Redesigning a minibinder for a replication initiation protein

The starting design is a 71-residue minibinder that rests three helices and a trailing loop against a replication initiation protein from Pseudomonadota, or possibly one domain of it. All structures and outcomes here are computed predictions, and none comes from an assay.

Target: MKNSLIVKDNALINASYNLELTEQRLVMLAIISARELGQGITADSKLEIHASDYAKLFNVSADASYKALREAVNNLFNRQFSYTAEYKRTGKVGIVRSRWVSRIFYVDDLALLEITFAPDVVPLITRLEEHFTKHEAKQVAHLTSKYATRLYELLIAWREVGKVPQLELSEFRNRLGLLDNEYTAMSDFKKRVLEPSIKQINEHTDITVTYEQHKKGRIISGFSFKFKQKKTAKN

Starting design: STQEEKEAYLREKMAEVRRRREAGELVEELIDFADEALEEAIRRFPDLTEMEMAAIYLNLAVAARRENGRQ

Modelled complex:
Amino acid sequence: MKNSLIVKDNALINASYNLELTEQRLVMLAIISARELGQGITADSKLEIHASDYAKLFNVSADASYKALREAVNNLFNRQFSYTAEYKRTGKVGIVRSRWVSRIFYVDDLALLEITFAPDVVPLITRLEEHFTKHEAKQVAHLTSKYATRLYELLIAWREVGKVPQLELSEFRNRLGLLDNEYTAMSDFKKRVLEPSIKQINEHTDITVTYEQHKKGRIISGFSFKFKQKKTAKN
Amino acid sequence: STQEEKEAYLREKMAEVRRRREAGELVEELIDFADEALEEAIRRFPDLTEMEMAAIYLNLAVAARRENGRQ
């Protein structure tokens, strides 16, 4: 049941002839790690990848995650490639030999990997990240509420899972960028922030989202979300 | 669009990248093609996920290079 949902690593990803699934996931985790630090990826970046992040993002067990990551990192480190390039000073054509990863640091006791991408790979990673950003910008282009935009960004961080576990109310308000004195009544919050944001997301983006409110006694204490990719998106 | 169409798209584009690489095109030209192919995929498959975008782009970028055997 849960393992059938992991098959969202669909046939496109598994039909790759060059990179294995776990190697692609490793690259994605490195990009996510860089996003969290608010910094670009360079050939000097030491990118932290925790097995727990792999487990959460791809909905797999923690024990399986570290083993898969160690294996993928070793395989990626051993990949060598070459290509034809022009020597700018003369225009003559030559051959470059390079690797995907220039450095790996294993910390088994922490289930932590630290990787550094080789200089020839860094531009591929940054171009891929630019495509993600451009695609996200298209999805949020018609959102008029900053709260809708922030909610969408929160949701797509969980895209591979399709749900966001319960967020405590004050944390959720903070993630949307609300000040303590804004929309303090729950009815105002739902009417002016939450429901309009969900409506905009459902009308204008590539996902459909619903929410569930959670209570302690008579007081709403938090929210959780479920969302899925739309099958047909408007251009 | 089905996963079969996405797979066929990737296979077609990889074959084209390999043909152009064997014809002597420089890696920069092949990576520009990979950029264009990903943007075309986004337009053609509106339900494309980031993992699928990564699969398309990274495999085209690898096809633009010769793999020197796994060590």

The binder's first helix lies by the target's Leu12 and Tyr17, and its second turns acidic side chains toward Arg127, His131 and Lys134. The third runs between target helices bearing Val27, Met28, Leu124 and Leu128, and the loop after it pairs with the target strand at Gln80 and Ser82. Each design below makes swaps in the template, the best binder so far, and is compared with it.

1. V62Q/R70W changes binder Val62, which packs on the target's Asn18, Leu19 and Trp100, and binder Arg70, which lies near the like-charged target Arg79. The pair is predicted to impair binding and is dropped. The binder adopts a different pose, with Gln62 against target Glu36 and Trp70 lacking a steady partner. A polar amide may suit the valine's largely nonpolar site poorly, though the swaps are not tested apart.

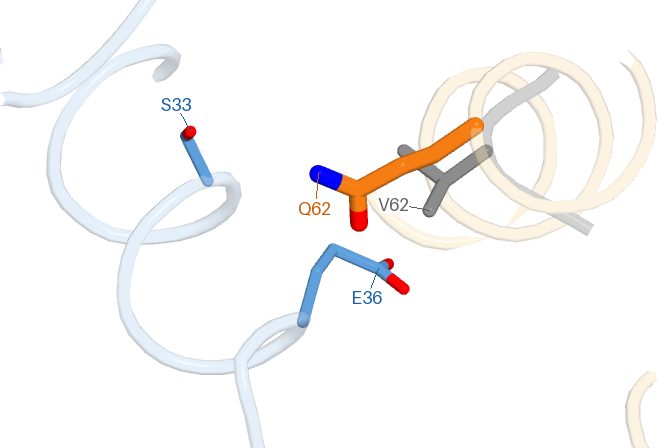
V62Q near target Ser33 and Glu36, with the old binder laid onto the new pose (old side chain gray, new orange, target residues blue). Throughout, dashed lines are the polar contacts of just the one model drawn; a bond that most other predictions lack is treated as absent in the text.

2. In E52Y/Y57H, the binder gives up Glu52, which hydrogen-bonds to target Asn10 and touches Leu12, and Tyr57, which rests on target Leu124, Arg127 and Leu128. This is predicted to impair binding severely, and the template stands. No reliable pose emerges. Histidine may cover the leucines less well, or the new tyrosine may crowd its site.

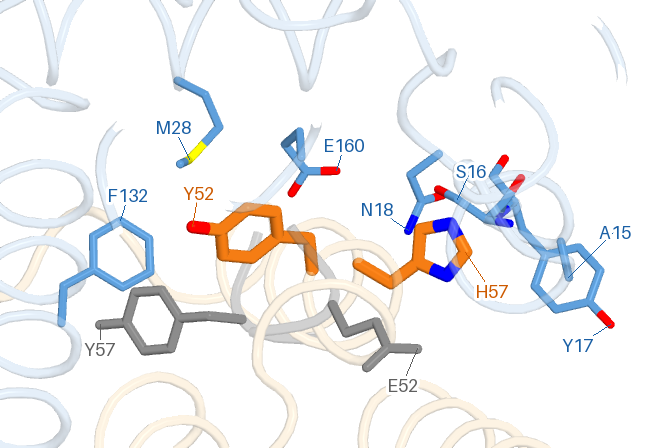
E52Y/Y57H laid onto the earlier pose, with target residues including Tyr17, Met28 and Phe132.

3. L10G/L38Y replaces two binder leucines: Leu10, against target Leu12, and Leu38, against target His131. The design is predicted to impair binding greatly and is discarded. Its placement is uncertain, and either swap could be responsible, since glycine tends to destabilize helices and tyrosine needs more room than leucine.

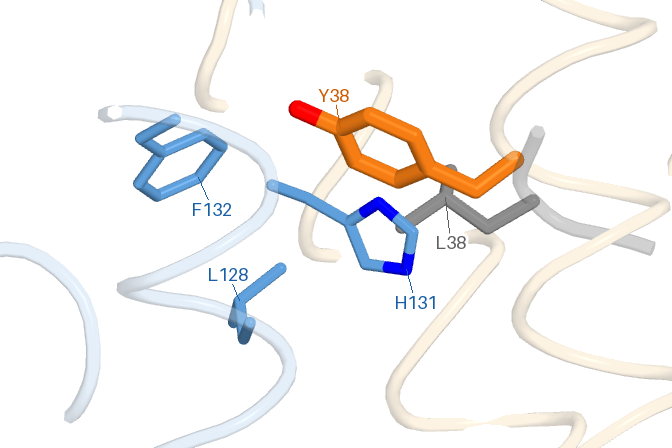
L38Y with target Leu128, His131 and Phe132.

4. I42M alters binder Ile42, which only grazes the target's His135 and Lys138. Predicted binding is essentially unchanged, so isoleucine stays. The longer methionine does pack on His135, but extra contact at this edge seems to count for little.

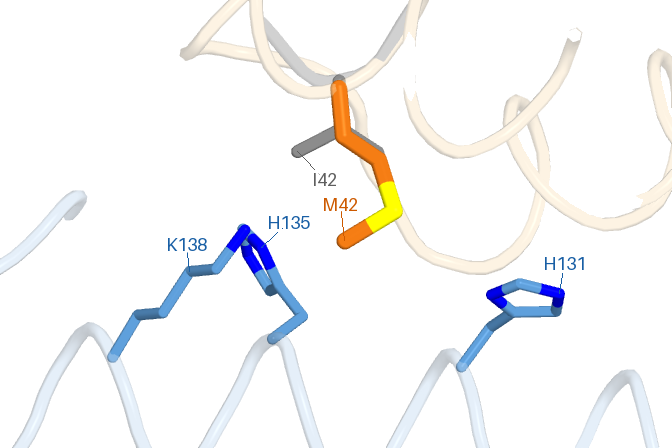
I42M with target His131, His135 and Lys138.

5. L58F puts a ring in place of binder Leu58, which nestles among target Leu19, Val27 and Leu128. The predicted effect is neutral, and leucine is retained. Phe58 keeps the target's Val27 and reaches its Ile31, Trp100, Leu124 and Ile125, while binder Asn59 loses its hydrogen bond to the backbone of target Leu19. The pocket apparently accepts either hydrophobic shape, with gains offsetting losses.

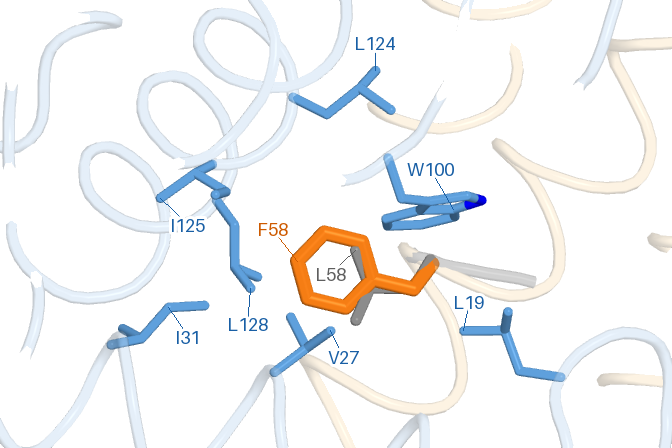
L58F among target Leu19, Val27, Ile31, Trp100, Leu124, Ile125 and Leu128.

6. R65I acts on the binder's trailing loop, where Arg65 lies across target Phe81, Tyr83 and Leu124 and hydrogen-bonds to the backbone of Asp120. The swap is predicted to improve binding and enters the template. Ile65 packs on Phe81, while binder Asn68 loses its contact with that ring and its hydrogen bond to target Ser82. Since contacts shrink, the benefit may come from no longer holding a charge against an oily patch.

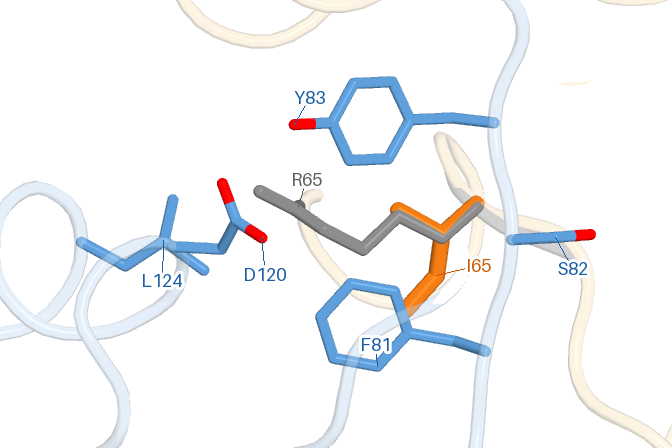
R65I with target Phe81, Ser82, Tyr83, Asp120 and Leu124.

7. L48N changes binder Leu48, a loop residue before the third helix that just brushes target His135 and Gln229. It is predicted to impair binding sharply and is rejected. The model finds no dependable pose. Such faint contacts do not explain the loss; the leucine may instead support the binder's own fold.

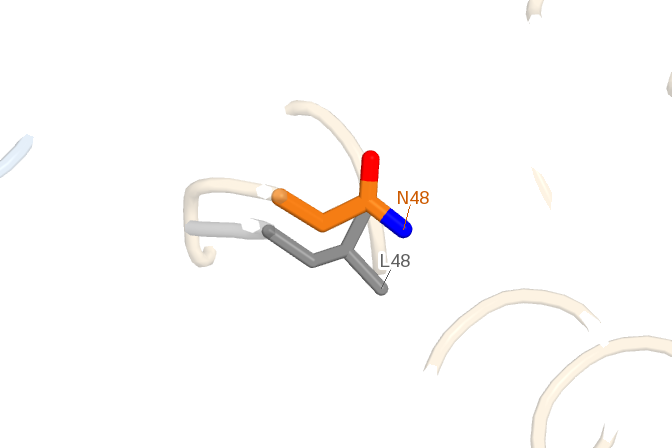
L48N, with no target residue close enough to be drawn.

8. E52D/A55S shortens binder Glu52, which hydrogen-bonds to target Asn10 and packs on Leu12 and Ile13, and adds a hydroxyl to binder Ala55, also against Leu12. Together they are predicted to improve binding, and both are carried forward. Asp52 has no lasting target contact, Ser55 hydrogen-bonds to target Gln24, and binder Tyr57 now touches target His131. The first helix loses some packing. The new hydrogen bond is a plausible source of the gain, but neither swap is isolated.

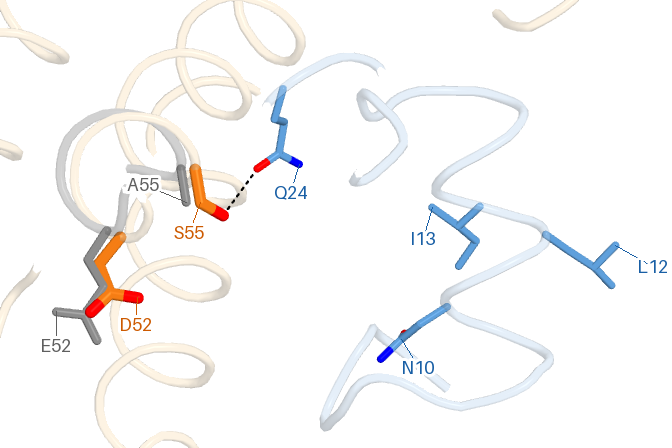
E52D/A55S with target Asn10, Leu12, Ile13 and Gln24.

9. I65F revisits binder Ile65, which by now touches target Phe81 and Tyr83. Predicted binding holds level, and the template keeps isoleucine. Phe65 adds contact with target Leu124, and binder Asn68 regains its bond to target Ser82. Nonpolar character seems to matter more here than size.

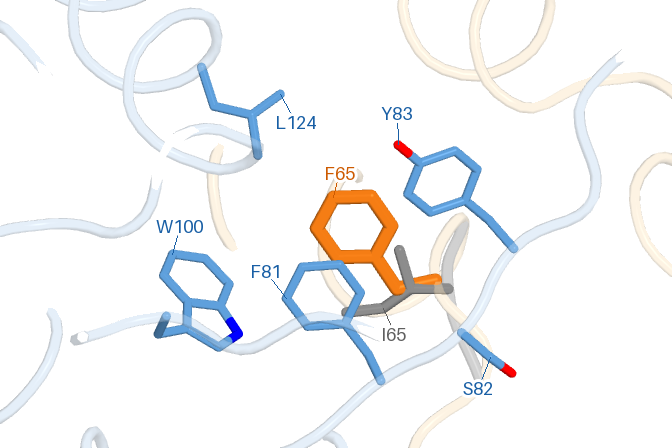
I65F with target Phe81, Ser82, Tyr83, Trp100 and Leu124.

10. E39D trims binder Glu39, which packs on target His131 and Lys134, hydrogen-bonding to the former and forming a salt bridge with the latter. This swap is predicted to impair binding, so glutamate remains. Asp39 keeps both polar links but loses the packing, and binder Tyr57 slips off His131. Glutamate's extra methylene probably supplies useful surface and reach.

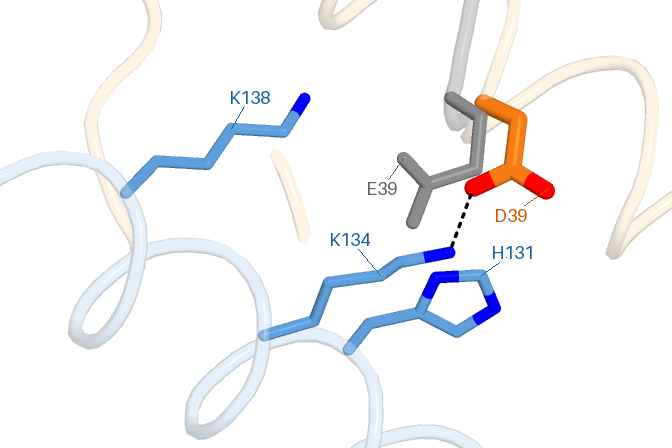
E39D with target His131, Lys134 and Lys138.

11. V27F/I42M enlarges binder Val27, which touches target Tyr83, and again changes binder Ile42, at the fringe of target His135. The prediction shows no real change in binding, and neither swap is kept. Phe27 reaches target Leu124 and pairs its backbone with Thr84, and Met42 packs on His135. However, binder Glu39 loses its hydrogen bond to target His131 and its packing on Lys134, which may cancel the gains.

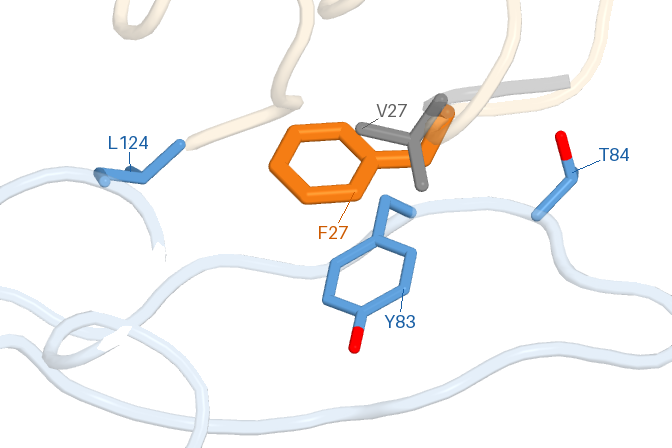
V27F with target Tyr83, Thr84 and Leu124.

12. M53I introduces a branched side chain at binder Met53, which fits among target His131, Phe132 and His135. The change is predicted to impair binding heavily and is set aside. No trustworthy pose results. Flexible methionine can presumably thread between these rings where the shorter, stiffer isoleucine cannot.

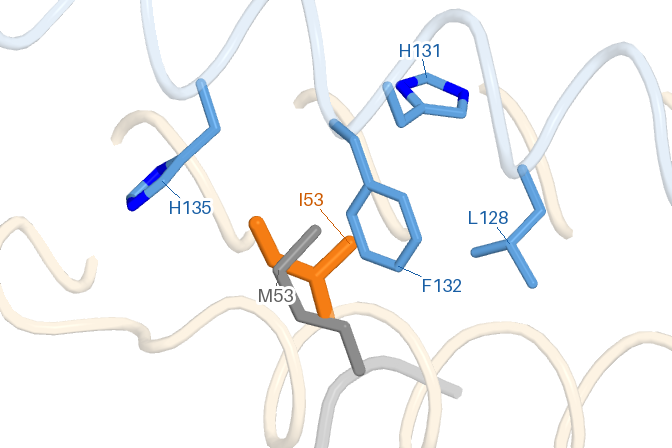
M53I with target Leu128, His131, Phe132 and His135.

13. D35W/N68H replaces binder Asp35, which forms a salt bridge with target Arg127 and a hydrogen bond with His131, and binder Asn68, whose backbone pairs with target Gln80. The combination is predicted to impair binding drastically and is not adopted. The pose shifts. Trp35 packs on target Arg127, Leu128 and His131 without the polar links, His68 adds contacts with target Phe81 and Ser82, and binder Met53 leaves His131. Losing the acid is a likely cause, though His68 may contribute.

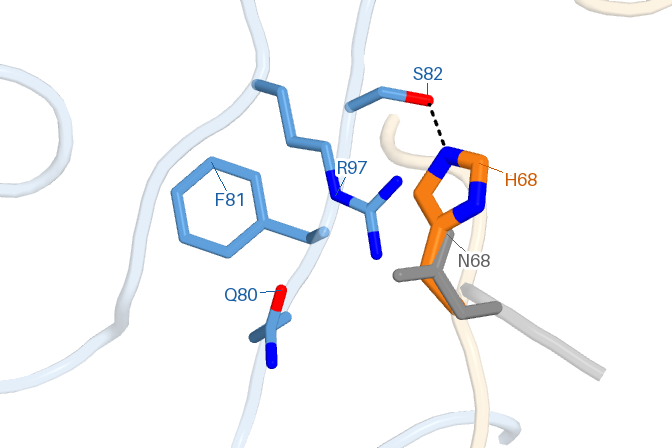
N68H with target Gln80, Phe81, Ser82 and Arg97.

14. D35S changes binder Asp35 alone, at its site between target Arg127 and His131. It too is predicted to impair binding severely, and aspartate stays. Ser35 hydrogen-bonds to both residues but cannot form a salt bridge, and binder Tyr57 and Leu58 lose some packing. With both a bulky and a small neutral replacement faring badly, the negative charge appears important.

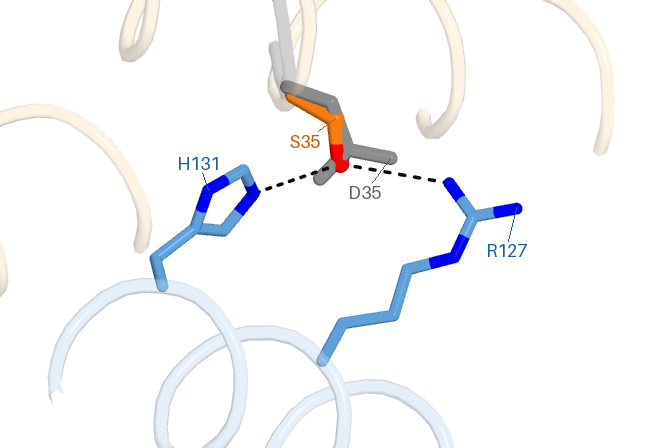
D35S with target Arg127 and His131.

15. Y57I/Q71A exchanges binder Tyr57, spread over target Leu124, Arg127, Leu128 and His131, and the binder's terminal Gln71, which has no steady partner. The design is predicted to impair binding greatly, leaving the template as it is. The pose moves: Ile57 touches only target Ile125 and Leu128, and Ala71 skims target Asn78 and Gln80. Binder Glu39 also loses its hydrogen bond to target His131. As in design 2, the missing tyrosine is a suspect, although both designs carry a second swap.

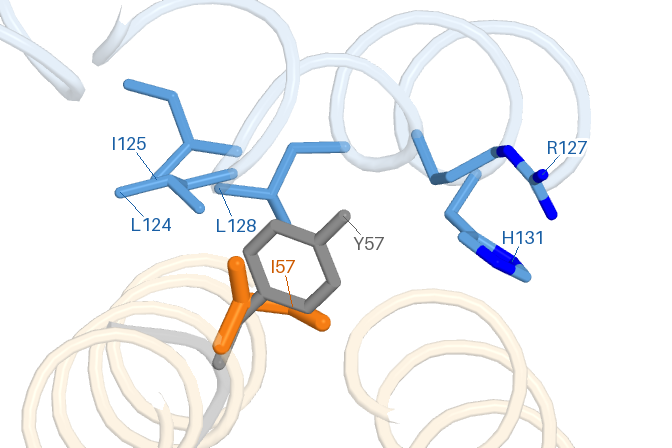
Y57I with target Leu124, Ile125, Arg127, Leu128 and His131.

16. V27L/E50K lengthens binder Val27, against target Tyr83, and reverses the charge of binder Glu50, against target Phe132. The pair is predicted to improve binding and becomes the template. Leu27 still packs on Tyr83. Lys50 keeps Phe132, packs on target Glu136 and Arg159, and forms a salt bridge with Glu136. That bridge may outweigh repulsion from the nearby target Arg35 and Arg159, but the credit cannot be divided between the swaps.

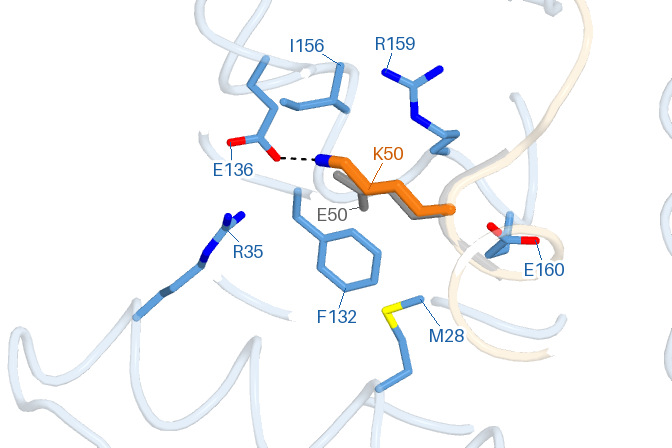
E50K with target residues including Arg35, Phe132, Glu136 and Arg159.

The best design overall is design 16, which carries V27L/E50K/E52D/A55S/R65I. It is predicted to bind far better than the starting design, and its interface is modelled with confidence.

Final design: STQEEKEAYLREKMAEVRRRREAGELLEELIDFADEALEEAIRRFPDLTKMDMASIYLNLAVAAIRENGRQ

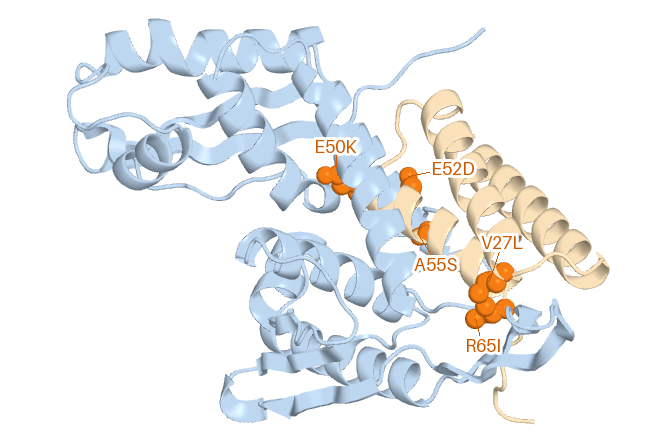
The whole final complex, with the target pale blue, the binder pale orange and side chains that differ from the start as orange spheres.

For this target, the predictions favor a largely nonpolar third helix flanked by well-placed charges. On the binder, that means flexible Met53 among the target's rings, leucine or phenylalanine at 58 and, less certainly, Tyr57 and Val62. Position 65 suits isoleucine or phenylalanine against target Phe81. Binder Asp35 should supply a negative charge to target Arg127, and Glu39 its full length to target His131 and Lys134. Ser55 toward target Gln24 and Lys50 toward target Glu136 are favored in combination with Asp52 and Leu27, respectively.

The predictions argue against neutralizing binder position 35, shortening 39, branching 53 or making Leu48 polar despite its slight contact with the target. Added contacts at 42, 58 or 65 bring no predicted gain in themselves.